Minibinder mutants against shikimate kinase

The target is shikimate kinase from Psychroflexus.

Target sequence: MKLVLLGYMGVGKSTLGKLIAKTFNIPFIDLDNYIENKEQLSISQLFELKGEIYFRKVEAEALIEILSKNEDYVLSLGGGTPVYADNMKSIMEALDVTSVYVKLNLEELRDRLFQQKESRPVIAHLSSKSDFDDFLRKHLFERQQFYFMADHVLNVTGKTESVSLDELTSLLNQNT

Starting binder: SAMELKLGEMEEASEAFEAEIEEIREKMEELKDEDPAFVKRLGEMEVAVKKEFAIFLKVFEYSVERYREALRRQ

Here is the predicted structure of the unmutated complex.
């Protein structure tokens, strides 16, 4: 089984990805961590020192490298990964790869990310809850067209990690 | 089915796009005599949102086609 999880920041893709990888006894790969290990720089350092064009190039290359593996895996993407460099086309064309959009409804996403905004560079500087809400709606709308290119959508709104894991497991077993 | 769940989520997203466009239009009407420069910026925003919605609708149409093909195989 080759599984790709994608979606907006803060939806819990990596947490769910680790749980499902453990359930199927296969490796879990976080694409950002993979890039950081290969480049020996943090994502923030890559953007600052080498720029966004360079980062999107190495991100696309890392994605293709992982998609070309013969082994099974669960791969968690960054929130921006599907938006750039025809990465969604690469995922859709990859042999035996299943993609899942892990979706959280806007209100719950807003509440979760506002609690975490200091630790997320994209939103750390937004001061009012109204400005924050307006930013999230626009940013999500710009991106969700790419997320919906995934084979499946798993809505995790109002669900525990255990319920979300059970639903993902059921979805994957029905569509093998 | 997983395809039906995905189509349901895409229908909800379509409604959210439409609601955003309507909200922009309502604000433009509210401010049309008070701040014409801002109304012009809202109009540019409406065009941008409609462009994203058009792309989304192509993805939605593709997903509907795949669902109909799966039904024909039953």
């Amino acid at each position: 089984m080759k599984l790709v999880l994608l979606g907006y920041m803060g939806v819990g893709k990596s947490t769910l990805g680790k749980l499902i990888a453990k359930t199927f006894n296969i490796p879990f790969i976080d694409l950002d961590n993979y890039i950081e290990n290969k480049e020996q720089l943090s994502i923030s350092q890559l953007f600052e020192l080498k720029g966004e064009i360079y980062f999107r190039k190495v991100e696309a290359e890392a994605l293709i490298e992982i998609l070309s593996k013969n082994e099974d895996y669960v791969l968690s993407l960054g929130g921006g990964t599907p938006v750039y460099a025809d990465n969604m086309k690469s995922i859709m064309e990859a042999l035996d790869v299943t993609s899942v959009y892990v979706k959280l409804n806007l209100e719950e996403l807003r509440d979760r990310l506002f609690q975490q905004k200091e630790s997320r560079p994209v939103i750390a500087h937004l001061s009012s809850k109204s400005d924050f809400d307006d930013f999230l709606r626009k940013h999500l709308f710009e991106r969700q067209q790419f997320y919906f290119m995934a084979d499946h959508v798993l809505n995790v709104t109002g669900k525990t990690e255990s319920v979300s894991l059970d639903e993902l497991t059921s979805l994957l077993n029905q569509n093998t | 089915s997983a395809m039906e769940l995905k189509l349901g989520e895409m229908e909800e997203a379509s409604e959210a796009f439409e609601a955003e466009i309507e909200e922009i239009r309502e604000k433009m009407e509210e401010l049309k005599d008070e701040d014409p420069a801002f109304v012009k910026r809202l109009g540019e925003m409406e065009v941008a949102v409609k462009k994203e919605f058009a792309i989304f609708l192509k993805v939605f149409e593709y997903s509907v086609e795949r669902y109909r093909e799966a039904l024909r195989r039953q």

All structures and binding outcomes here come from a predictive model, not from measurement.

Q: The starting binder is the first parent, and its F56, on helix 2, rests against target F148. What does the replacement F56I do?

A: The mutant ranks far lower, and the model cannot place it reliably on the target. Isoleucine is hydrophobic too, but probably cannot match the broad contact between aromatic rings.

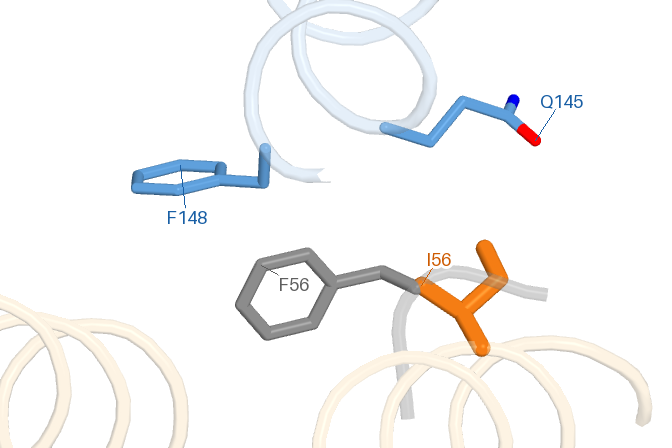
F56I overlaid on the parent's pose near target Q145 and F148, with the old side chain gray, the new one orange and target residues blue. Dashes in these pictures mark polar contacts in a single prediction; a bond that most other predictions lack is treated as absent in the text.

Q: On helix 1, binder E9 forms a salt bridge with target K103, touches V153 and N155, and hydrogen bonds to N155. How does E9D fare?

A: It ranks worse, with an uncertain binding position. Aspartate keeps the charge but is one carbon shorter, so it may not reach the same partners.

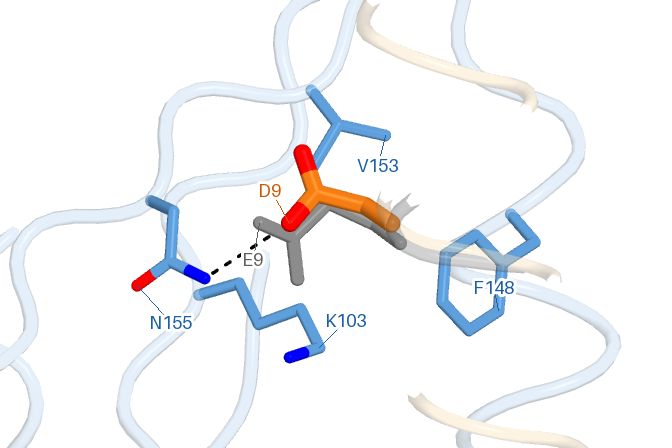
E9D with target K103, F148, V153 and N155.

Q: Binder E23, on helix 1, only grazes target R137. What happens with E23V?

A: The ranking is about level, and the parent stays. Valine makes no lasting target contact, while binder E12 gains a salt bridge to target K103. The glutamate at 23 appears dispensable.

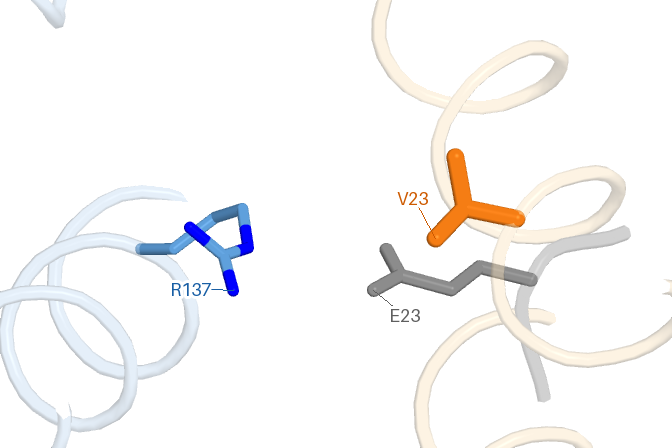
E23V with target R137.

Q: What if E9L puts leucine in place of the binder glutamate that meets target K103, V153 and N155?

A: The modelled interaction gets much weaker, and no dependable arrangement emerges. Leucine's side chain can form neither the salt bridge nor the hydrogen bond. Together with E9D, this suggests that both charge and reach matter.

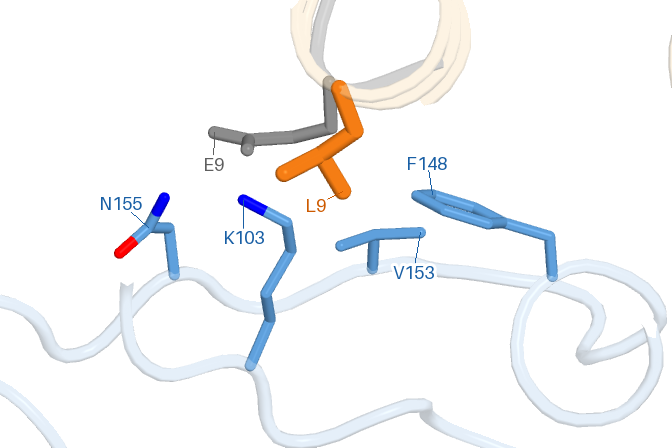
E9L overlaid on the parent's pose, with target K103, F148, V153 and N155.

Q: Binder E52, on helix 2, lies against target E142 and hydrogen bonds to Q145. How does E52G compare?

A: It ranks far higher and becomes the parent. Glycine only brushes target F141 and Q145, but binder M45 now meets target K138, and binder F56 reaches target Q145. Removing a negative charge beside E142 may relieve repulsion, and the lost bulk may let the helix settle closer.

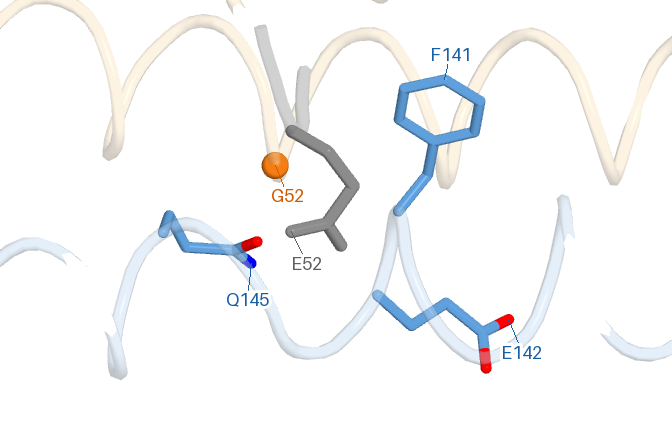
E52G with target F141, E142 and Q145.

Q: Binder E23 still makes only glancing contact with target R137. What does E23P do?

A: This mutant ranks far worse and has no reliable placement. Since valine is tolerated here, the likely cause is the backbone: proline lacks the amide hydrogen a helix needs and may kink helix 1.

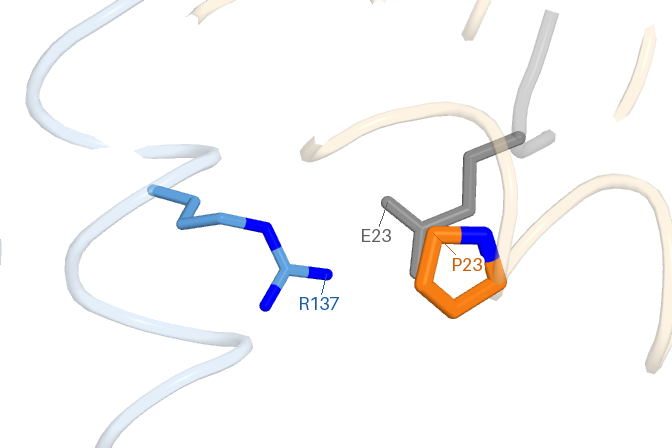
E23P overlaid on the parent's pose, with target R137.

Q: Binder F17, on helix 1, sits against target F141. What follows from F17L?

A: The modelled interaction becomes much weaker. Leucine still touches F141, but neighbouring binder A16 no longer does. A flat aromatic ring probably fits this patch better than a smaller, branched side chain.

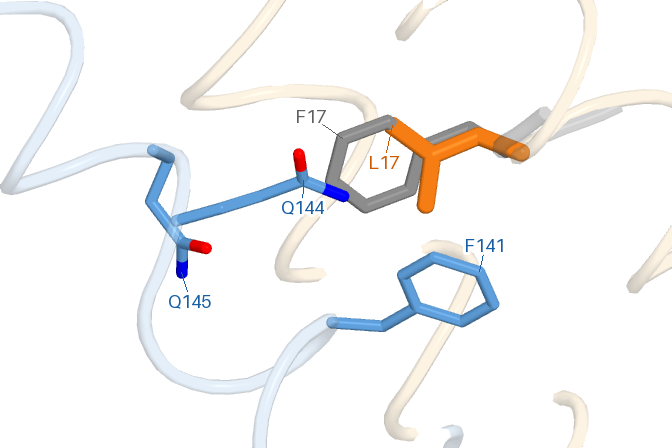
F17L with target F141, Q144 and Q145.

Q: In the parent, binder A16 also touches target F141. How does A16V rank?

A: It ranks lower. Valine keeps that contact, binder E20 leans on target R137, and binder R41 forms a salt bridge with target D131, but binder F56 loses target Q145. The added bulk may tilt the binder away from its earlier fit.

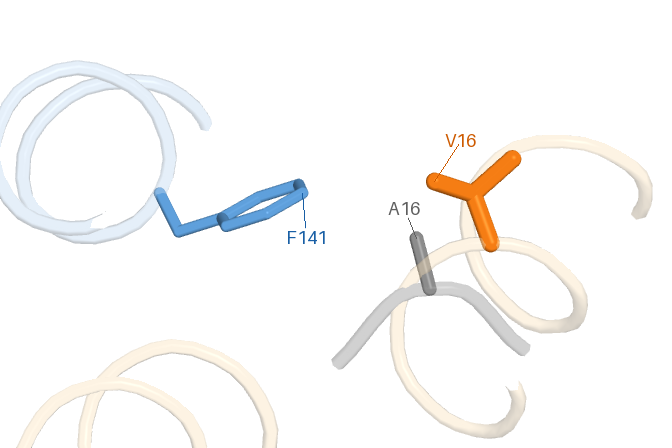
A16V with target F141.

Q: On helix 2, binder I55 presses against target Q145. What is the effect of I55G?

A: The mutant ranks better and becomes the parent, carrying E52G/I55G. Glycine hardly reaches Q145, while binder E20 gains close contact with target R137. As at position 52, less bulk near Q145 may help the binder seat itself.

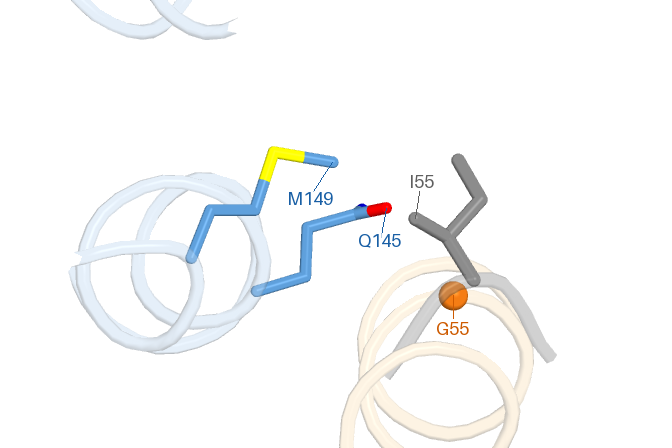
I55G with target Q145 and M149.

Q: Binder F56 now contacts both Q145 and F148 of the target. What does F56S do?

A: It ranks far lower, and the model finds no convincing binding position. Small, polar serine presumably leaves much of the F148 ring uncovered.

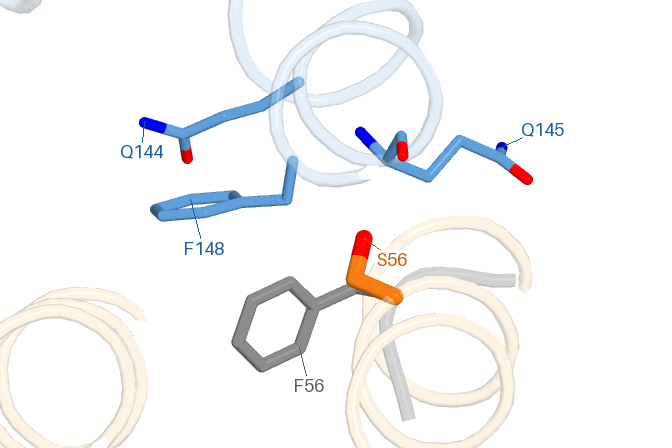
F56S overlaid on the parent's pose, with target Q144, Q145 and F148.

Q: Binder M45, on helix 2, lies along target D134 and R137 in this parent. How does M45T fare?

A: The ranking is essentially unchanged, and the replacement is not kept. Threonine hydrogen bonds to target D134 and touches D134 and K138. Binder I24 and F38 gain contact with target R137 and S130 respectively, and binder R41 forms a salt bridge with target D131, while binder A16 loses target F141. Added contacts alone evidently do not ensure a higher rank.

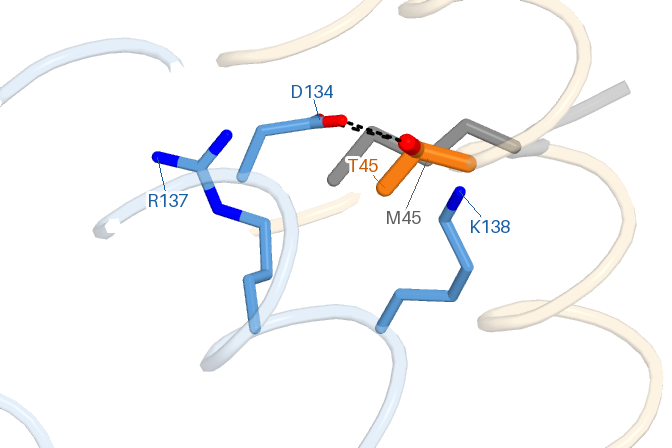
M45T with target D134, R137 and K138.

Q: Binder M10, on helix 1, leans on target F148. What happens with M10E?

A: The modelled interaction gets far weaker, leaving the binder's placement uncertain. Burying a charged group against a nonpolar ring is probably costly, whereas flexible, hydrophobic methionine suits such a surface.

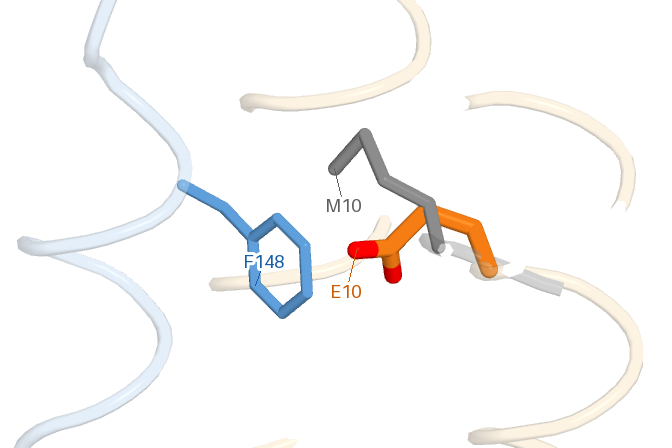
M10E overlaid on the parent's pose, with target F148.

Q: F17Y adds a hydroxyl to the binder ring that meets target F141. Where does this mutant rank?

A: It ranks about even with the parent, which stays. Tyrosine keeps the F141 contact and hydrogen bonds to that residue's backbone, while binder E20 loses its packing against target R137. Set beside F17L, this suggests that the ring is what counts.

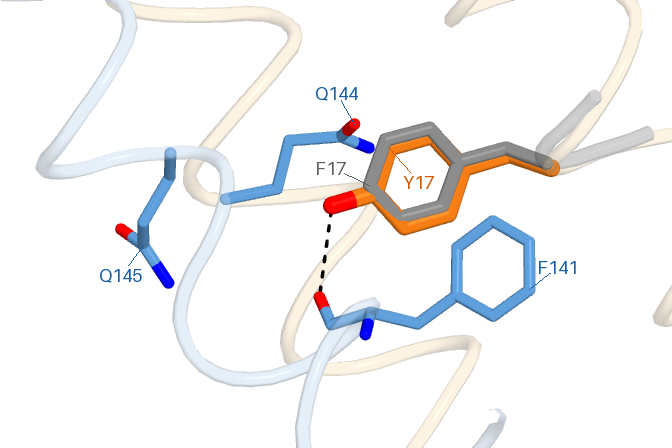
F17Y with target F141, Q144 and Q145.

Q: Binder F38, on helix 2, has no consistent contact with the target. What does F38Y do?

A: It ranks higher, so the parent now carries F38Y/E52G/I55G. Tyrosine hydrogen bonds to target D134, plausibly anchoring this end of the interface. Binder K27 also comes near target R137, although their positive charges would be expected to repel.

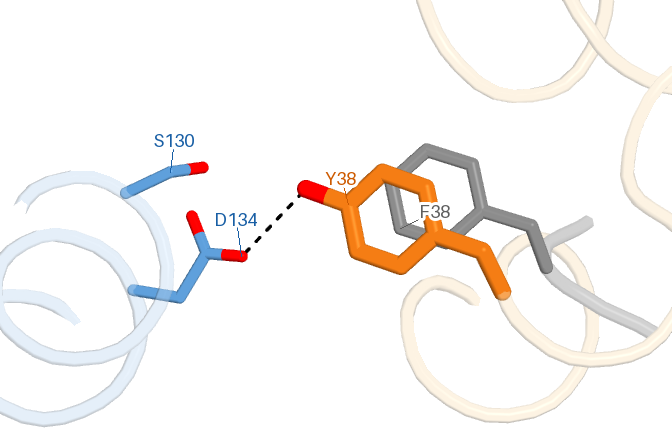
F38Y with target S130 and D134.

Q: Binder E20, on helix 1, touches target R137 and F141 and forms a salt bridge with R137. How does E20V compare?

A: The modelled interaction holds about steady, and the parent is retained. Valine touches both residues without the salt bridge, so the charge seems to add little, or nonpolar contact makes up for it.

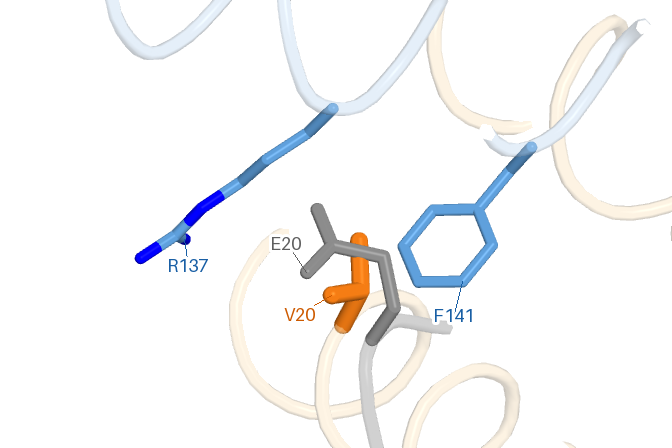
E20V with target R137 and F141.

Q: Binder K6, on helix 1, hydrogen bonds to the backbone of target F148 and A150 and rests on V153. What comes of K6I?

A: The mutant ranks far worse. Isoleucine keeps the V153 contact but loses the hydrogen bonds. Lysine's value probably lies in its charged tip reaching the backbone carbonyls where the target helix ends.

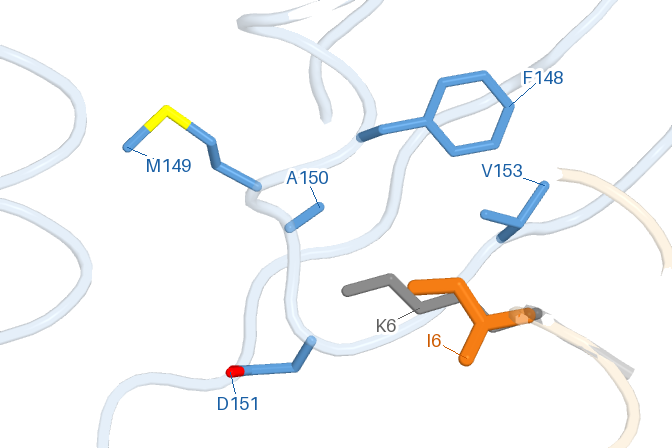
K6I with target F148, M149, A150, D151 and V153.

Q: With Y38 in the parent, binder F56 still lies against target Q145 and F148. What does F56S do in this setting?

A: It ranks lower. Serine touches both residues and hydrogen bonds to the Q145 backbone. Binder E20 gains contact with target L106 and a salt bridge to R110, and binder I24 meets target R137. However, binder K6 loses its hydrogen bond to target F148 and its contact with V153, and binder E9 loses its salt bridge to target K103. The binder seems to shift at the expense of these anchors.

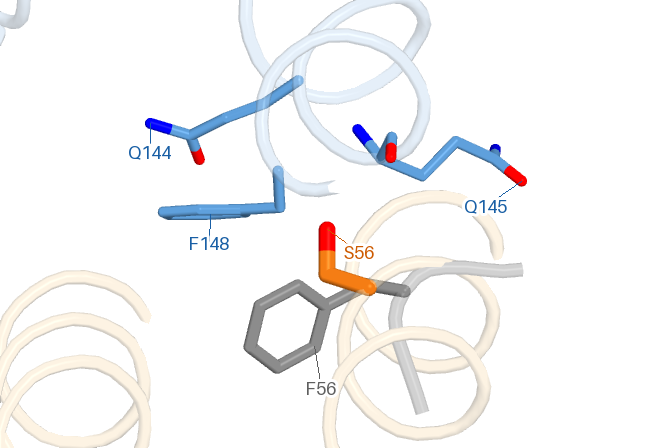
F56S with target Q144, Q145 and F148.

The best design overall is F38Y/E52G/I55G, which ranks far higher than the start and has a confidently predicted interface.

Final binder: SAMELKLGEMEEASEAFEAEIEEIREKMEELKDEDPAYVKRLGEMEVAVKKGFAGFLKVFEYSVERYREALRRQ

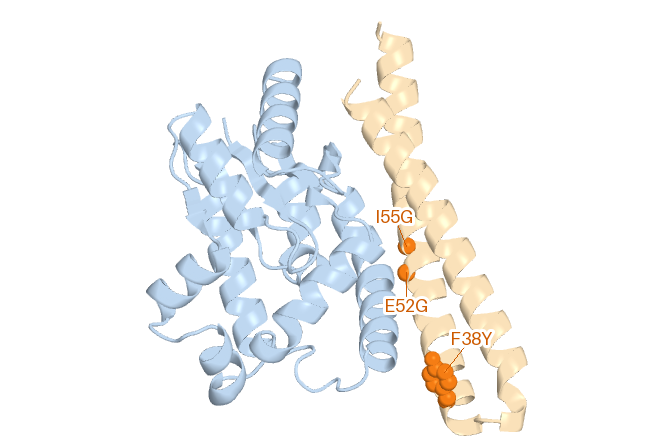
The final complex, with the target pale blue, the binder pale orange and the side chains that differ from the start as orange spheres.

The predictions favor a binder that covers target F141 and F148 with hydrophobic side chains: phenylalanine or tyrosine at binder position 17, methionine at 10 and phenylalanine at 56. Binder A13, A16, V49 and V59 complete this surface. Polar anchors flank it, with binder K6 reaching the target backbone, binder E9 pairing with target K103 and N155, and binder Y38 hydrogen bonding to target D134.

They also favor glycine over the original side chains at binder positions 52 and 55, near target E142 and Q145, and they tolerate valine at 20 or 23 and threonine at 45. They argue against losing the ring at binder position 17 or 56, putting glutamate at 10, shortening E9, making K6 or E9 nonpolar, enlarging A16, or placing proline within helix 1.